The target is the flagellar secretion chaperone FliS from Halanaerobiales: MTNNPYQKYKNTQVETASQEKLLLMLYDGAIKFLKQAIKGVEENDYEAANNYLVRTQDIIHELMATLDMEKGGEIARNLESLYDYMNRRLIEANVNKDIEPMEEVRDMLAELRETWQEAIKKVKQNKADQPSKDETNKRPQNLSGGINIEG

The starting design is a 91-residue minibinder: MPLEDLSYRELWRLYFEVRRSSDGEAARELLEALAELMSERSREPITPEEARRRLREIIASIKALLERGYPEEVMEAVSGEAEYAAEILSQ

Here is the predicted structure of the unmutated complex.
């Protein structure tokens, strides 16, 4: 890691982002790095392709670390499996310098990203529909740490 | 505490810290052990066909919760901390 002032400004932007914005930034970063890896393979720059794939996998590991298996239930479990698939697929793609698996993972990430954006939009709509209620967690709490669907 | 008792999140954090801060044979051995444990925490490998089915199921499950008015519940699935995001996303 470098300690230059430009790097510090970029780190500050990420560190102050809301959790929802950070999730989208991770997805956008992974998609961006995959595009750069594909470009690297197309240009026979395999060192660049490898570096961008490693950075993509770092993002996917961060995404796996964001999973809450207690609160997230089946969604979290299926995401874990899919993120693992993506990492394994990218390892294969890097070994073979095969663009097709990179495009597959990029497209899966894009579909998930759009879905998360829809969820985040609805969270914001819920806040806008109830602006006088700063007590957004006032629903009767029957469970702590779990999904609030069951009591 | 033994490495085997660490969660995936804890293993990834240790892996990242060791990789960025350490050199040598001991570090390589530790990284290999951590990578193996992280792989063991993951589900069994799935085929591309199964992966596409799971992607569709995840999207359908999320959209069903959104239709029922539970967008906050959806976001709780990904409520864990992404401690290294700033570093990974930076140049």
């Amino acid at each position: 890691m470098t300690n230059n002032p430009y790097q510090k400004y970029k780190n500050t932007q990420v560190e102050t982002a809301s959790q929802e914005k950070l999730l989208l930034m991770l997805y956008d970063g992974a998609i961006k790095f995959l595009k750069q890896a594909i470009k690297g393979v197309e240009e026979n720059d395999y060192e660049a392709a490898n570096n961008y794939l490693v950075r993509t996998q770092d993002i996917i590991h961060e995404l796996m670390a964001t999973l809450d298996m207690e609160k997230g239930g089946e969604i979290a479990r299926n995401l874990e499996s899919l993120y693992d698939y993506m990492n394994r697929r990218l390892i294969e793609a890097n070994v073979n310098k095969d663009i097709e698996p990179m495009e597959e993972v990029r497209d899966m990430l894009a579909e998930l990203r759009e879905t998360w954006q829809e969820a985040i939009k609805k969270v914001k709509q819920n806040k806008a529909d109830q602006p006088s209620k700063d007590e957004t967690n006032k629903r009767p709490q029957n469970l702590s740490g779990g999904i609030n669907i069951e009591g | 505490m033994p490495l085997e008792d660490l969660s995936y999140r804890e293993l990834w954090r240790l892996y990242f810290e060791v990789r960025r801060s350490s050199d040598g044979e001991a570090a390589r051995e530790l990284l290999e052990a951590l990578a193996e444990l992280m792989s063991e925490r993951s589900r069994e490998p799935i085929t591309p066909e199964e992966a596409r089915r799971r992607l569709r199921e995840i999207i359908a499950s999320i959209k069903a919760l959104l239709e029922r008015g539970y967008p906050e519940e959806v976001m709780e699935a990904v409520s864990g901390e992404a401690e290294y995001a700033a570093e990974i996303l930076s140049q």

The site spreads across several FliS helices. The binder's first helix lies by target D58, H61 and E62, its third and fourth follow a largely hydrophobic surface from target Y85 to W116 and V123, and its fifth reaches target L22, M25 and L26. All structures and binding outcomes here are computed, and none is measured. Mutations are always in the binder.

E76->W + G80->T is predicted to be harmful. W76 rests on target K71, as the glutamate does, but T80 loses the glycine's backbone hydrogen bond with target T66. A branched residue may not suit the loop conformation that this pairing needs. The starting sequence remains the working design.

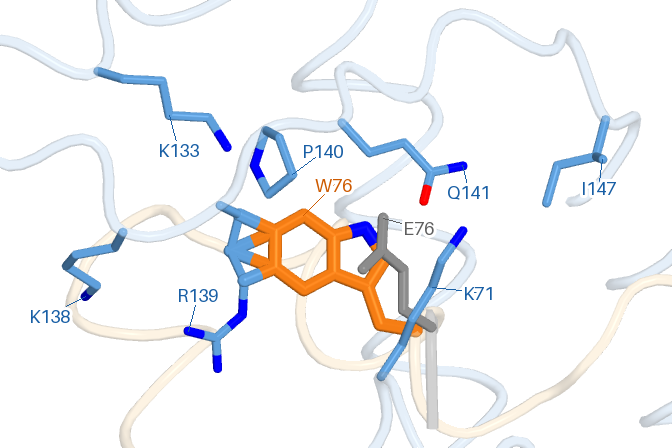
E76->W near target K71, R139 and P140, with the old side chain gray, the new one orange and target residues blue. The close-ups each come from a single predicted structure, whose polar contacts are dashed; the text goes by what most predictions agree on, which may be fewer bonds.

W12->H + A86->Y leaves predicted affinity about level. In the first helix, H12 keeps target H61, gives up D58 and hydrogen-bonds to E62, while Y86 touches target L22 instead of V14. These exchanges may balance out, and neither mutation is kept.

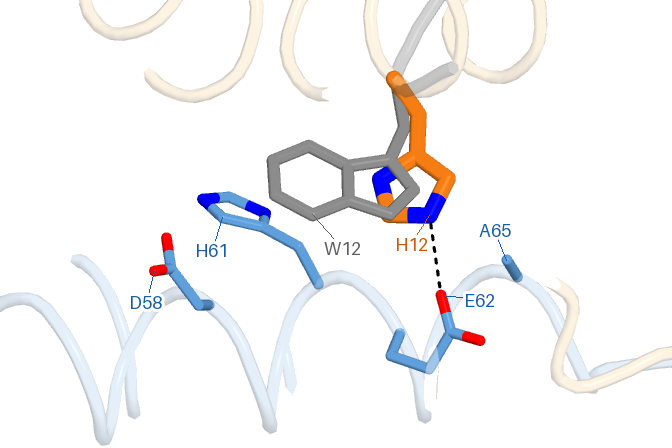
W12->H beside target D58, H61, E62 and A65.

With Y84->E + A85->R, predicted affinity decreases. Loop residue Y84 packs against target E62 and bonds to it through the backbone, whereas E84 hardly reaches it and brings a like charge. R85 puts a long, charged side chain where alanine fits against target L22 and L26. Either mismatch could explain the loss, and both mutations are dropped.

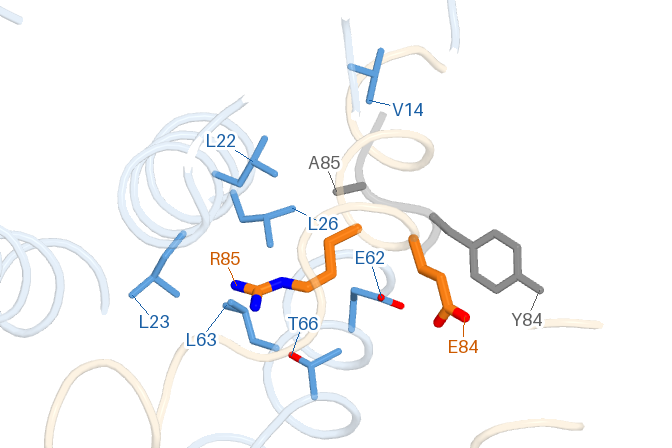
Y84->E + A85->R among target L22, L26, E62 and T66.

Y8->F + L55->A is predicted to be helpful. The binder shifts, and position 8, now without its hydroxyl, leaves target H61 and M64 for D84, N87, R88 and I91. In the third helix, A55 touches target Y85 and M108, where leucine spans L82, M108, E111 and L112. Binder R9 also gains a salt bridge to target E80. Trimming may let the helices settle better, though the credit belongs to the pair, which becomes the working design.

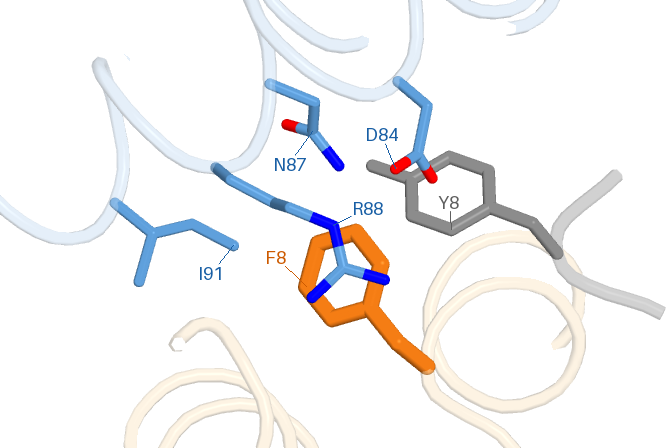
Y8->F by target D84, N87, R88 and I91, with the old binder overlaid on the new pose.

Predicted affinity falls sharply with E73->V + L89->N. Position 73 only grazes the target in either form. L89 covers target M25 and L26, but the polar N89 touches only L22, and the pose moves. Losing that hydrophobic cover is the likelier cause, and the pair is discarded.

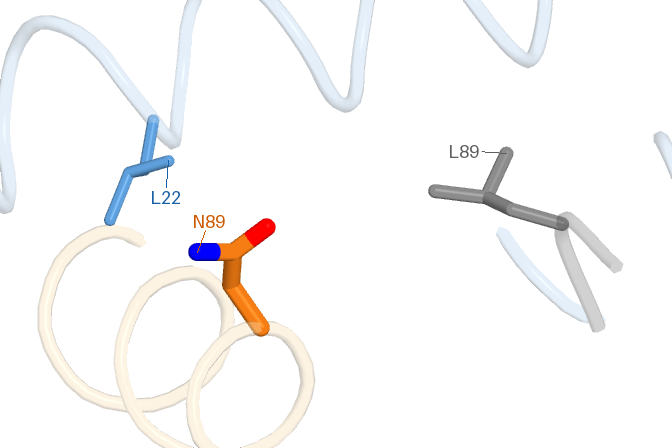
L89->N next to target L22, with the old binder overlaid on the new pose.

R13->D + I58->V increases predicted affinity. D13 hydrogen-bonds to target H61, which the arginine merely lies against. In the third helix, the shorter V58 retains target N78 and L82 and adds L79. A better partner for the histidine and a closer helix fit are both plausible reasons, and both mutations join the working design.

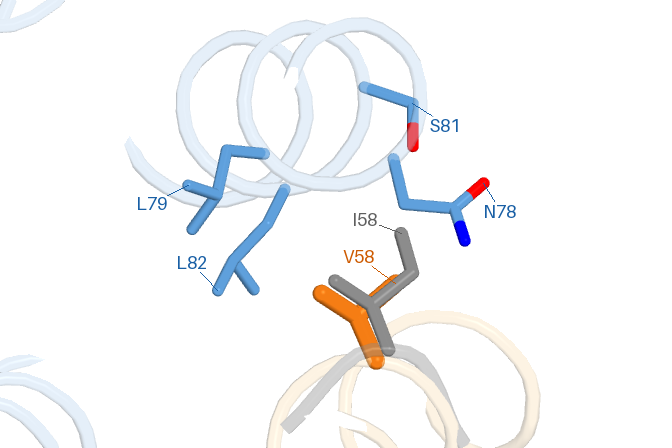
I58->V facing target N78, L79, S81 and L82.

A55->G + E67->V is predicted to be harmful and is set aside. Glycine gives up the alanine's packing on target Y85 and M108, and may also loosen the helix. E67 only brushes target K122, and valine finds no lasting partner, so the missing methyl at 55 is the more evident loss.

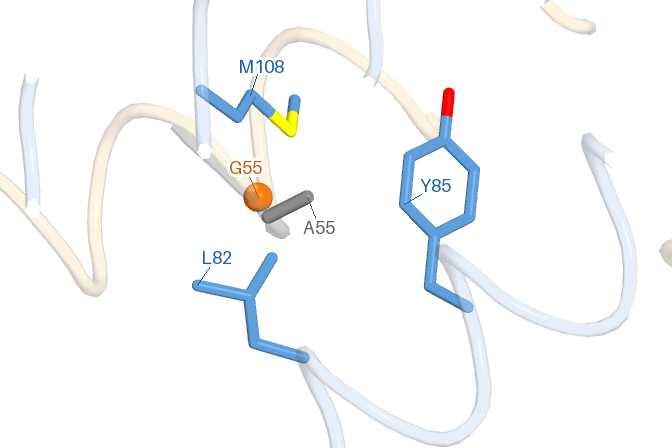
A55->G near target L82, Y85 and M108.

R43->D + E81->Q lowers predicted affinity. Both positions are in loops: D43 gains a backbone hydrogen bond to target R88, which the arginine scarcely touches, while Q81 loses the glutamate's hydrogen bond to target Q19. With one bond traded for another, the contacts leave the decline unexplained. The working design stands.

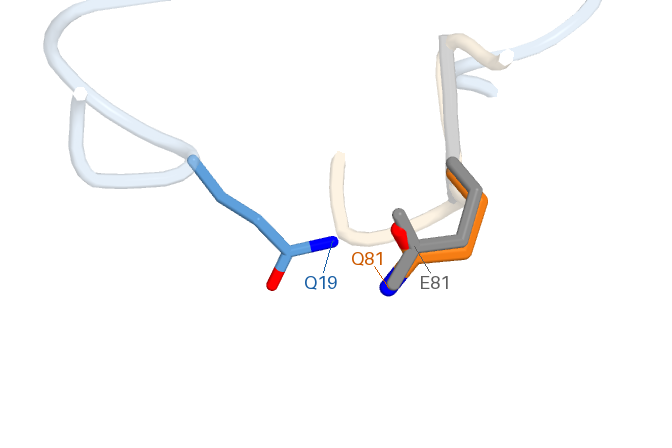
E81->Q beside target Q19.

R41->E + E83->L is predicted to be very harmful. E41, in the second helix, replaces a backbone hydrogen bond to target R88 with a salt bridge. However, L83 loses the loop's backbone bond to target E62, and binder R9 loses target M64 and E80. The new charge pair apparently cannot offset these losses, and neither mutation is retained.

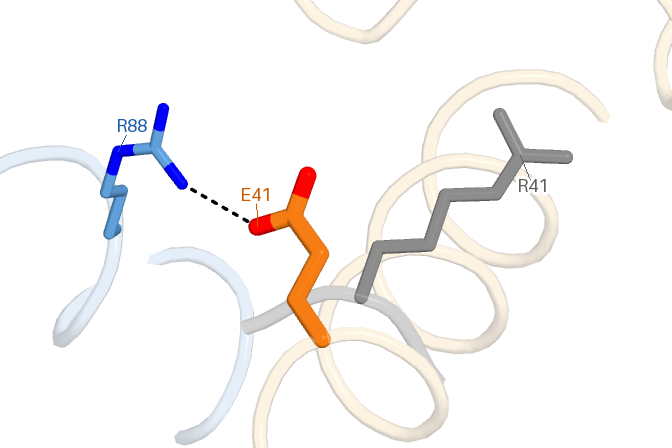
R41->E by target R88, with the old binder overlaid on the new pose.

E81->Y + Q91->Y is predicted to be harmless, but offers no gain and is not adopted. The binder's terminal residue just skims target R55 as either glutamine or tyrosine. Y81 gives up the hydrogen bond to target Q19, which suggests that this bond is dispensable.

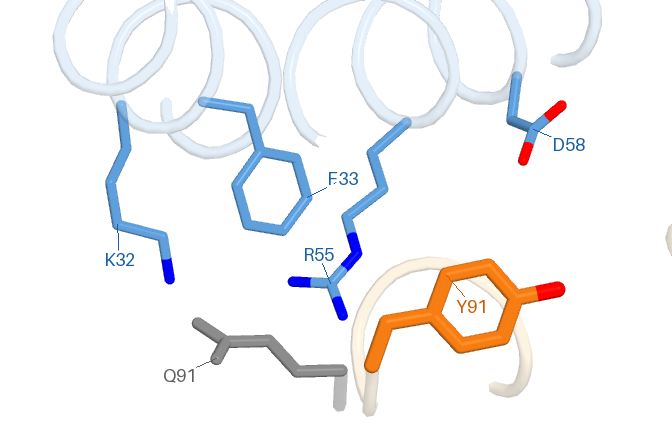
Q91->Y near target K32, F33, R55 and D58.

F8->Y + E81->D brings a large decrease in predicted affinity. D81 preserves the bond to target Q19, while Y8 leaves target R88 and I91 for D84. The restored hydroxyl may be unwelcome against that isoleucine, in line with the earlier gain, though position 8 never changes alone. The working design keeps F8 and E81.

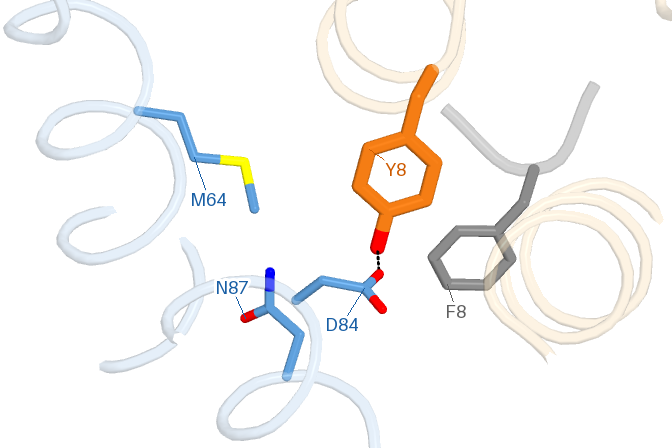
F8->Y near target M64, D84 and N87, with the old binder overlaid on the new pose.

For E72->Q + V74->K, predicted affinity drops steeply. In the fourth helix, Q72 loses the glutamate's hydrogen bond to target N126. K74 abandons the valine's packing on target W116 and bonds to the backbone of target K71, and the pose shifts. A charge probably suits this aromatic surface poorly, and the candidate goes no further.

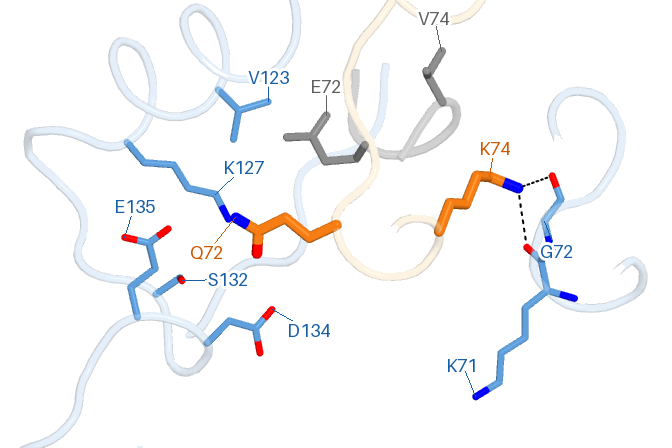
E72->Q + V74->K near target K71, G72 and V123, with the old binder overlaid on the new pose.

V74->M + M75->L makes little difference to predicted affinity. M74 keeps target W116 and adds A119, while L75 adds target W116 and V123 to A119 and I120. This patch seems to accept different hydrophobic shapes without rewarding the extra contact, so the working design is unchanged.

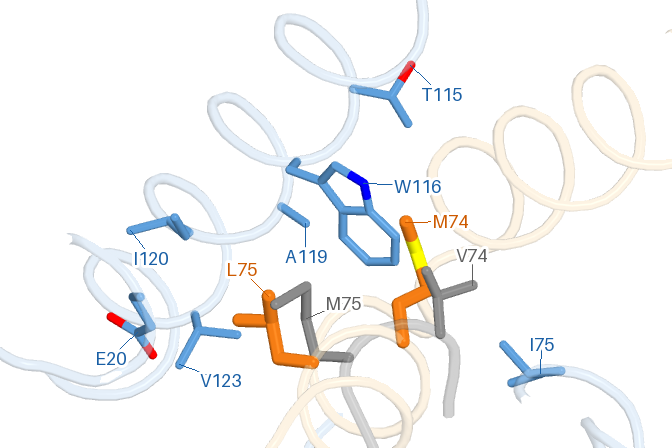
V74->M + M75->L against target W116, A119, I120 and V123.

S42->D + I62->Y is predicted to be strongly harmful. D42 gains a salt bridge to target R88 but loses the serine's backbone bond to it and its packing on I91. Y62 keeps the isoleucine's partners, target L79 and W116, adds I75 and L112, and hydrogen-bonds to the target backbone. Binder V58 loses target L79, so the ring may crowd this groove. Both mutations are left behind.

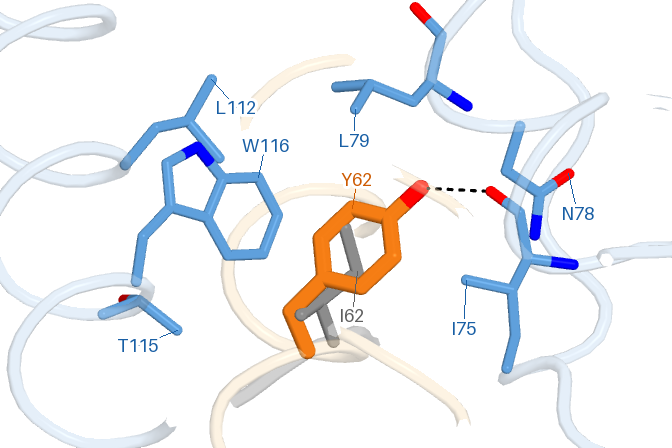
I62->Y among target I75, L79, L112 and W116.

With I59->Y + L89->Y, predicted affinity decreases greatly. I59, in the third helix, fits among target L82, M108, E111 and L112, whereas tyrosine reaches only T115. Y89 holds target M25 and bonds to its backbone, but loses L26. The binder moves, perhaps because neither site accommodates the ring, and the pair is rejected.

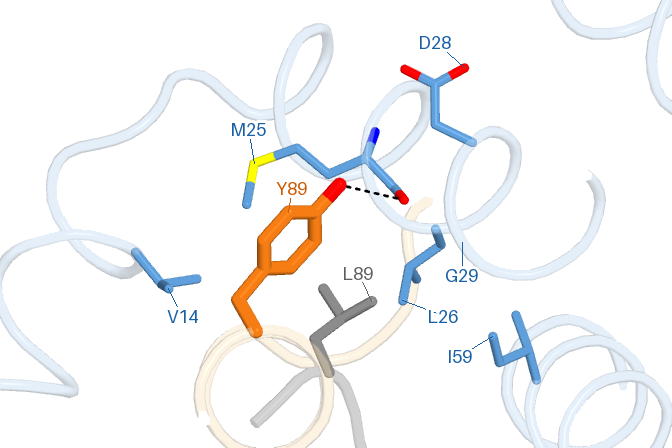
L89->Y by target M25, L26 and G29.

A55->D + I59->F is predicted to be harmful. D55 leaves target Y85 and M108 for L82 and sits near the like charge of target E111. F59 keeps target E111 and L112 but misses L82 and M108. Charge repulsion and a poorly fitting ring could each contribute, and neither mutation is carried forward.

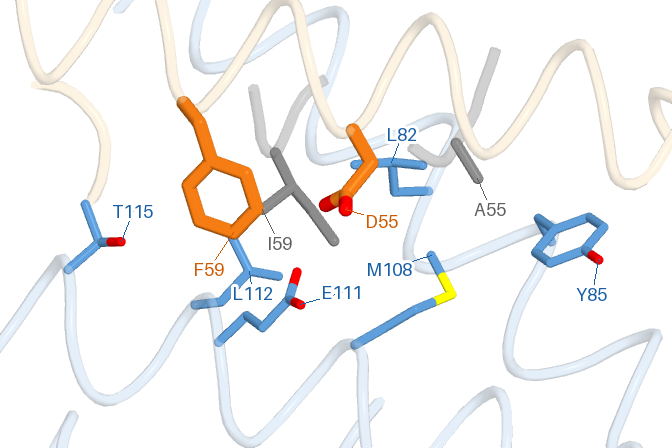
A55->D + I59->F facing target L82, Y85, M108, E111 and L112.

The best design overall carries Y8->F + R13->D + L55->A + I58->V. Its modelled interface is confident, and its predicted affinity is far above that of the start.

Its sequence is: MPLEDLSFRELWDLYFEVRRSSDGEAARELLEALAELMSERSREPITPEEARRRAREVIASIKALLERGYPEEVMEAVSGEAEYAAEILSQ

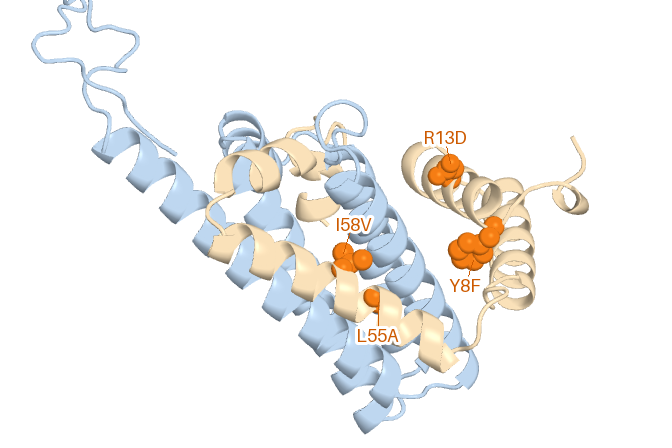
The final complex, with the target pale blue, the binder pale orange and the side chains at 8, 13, 55 and 58 as orange spheres.

Although every candidate changes two positions at once, the predictions consistently favor compact aliphatic side chains on the binder's third helix. A55 meets target Y85 and M108, V58 and I62 share target L79, and I59 sits among target L82, M108 and L112. Binder 74 and 75 appear to need hydrophobic residues over target W116 and I120, with some freedom of shape, while A85 and L89 suit target L22, M25 and L26.

In the first helix, the predictions favor F8 against target R88 and I91, and D13 bonded to target H61. They also favor keeping the loop around binder G80, E83 and Y84, whose backbone bonds to target T66 and E62. Binder 81 and 91 look more tolerant, since both accept tyrosine.

The mutations to avoid, by these predictions, are rings at binder 59 and 62, glycine or aspartate at 55, charges at 74 and 85, and asparagine or tyrosine at 89. A new salt bridge to target R88 is not enough to raise predicted affinity when packing or backbone bonds are lost with it.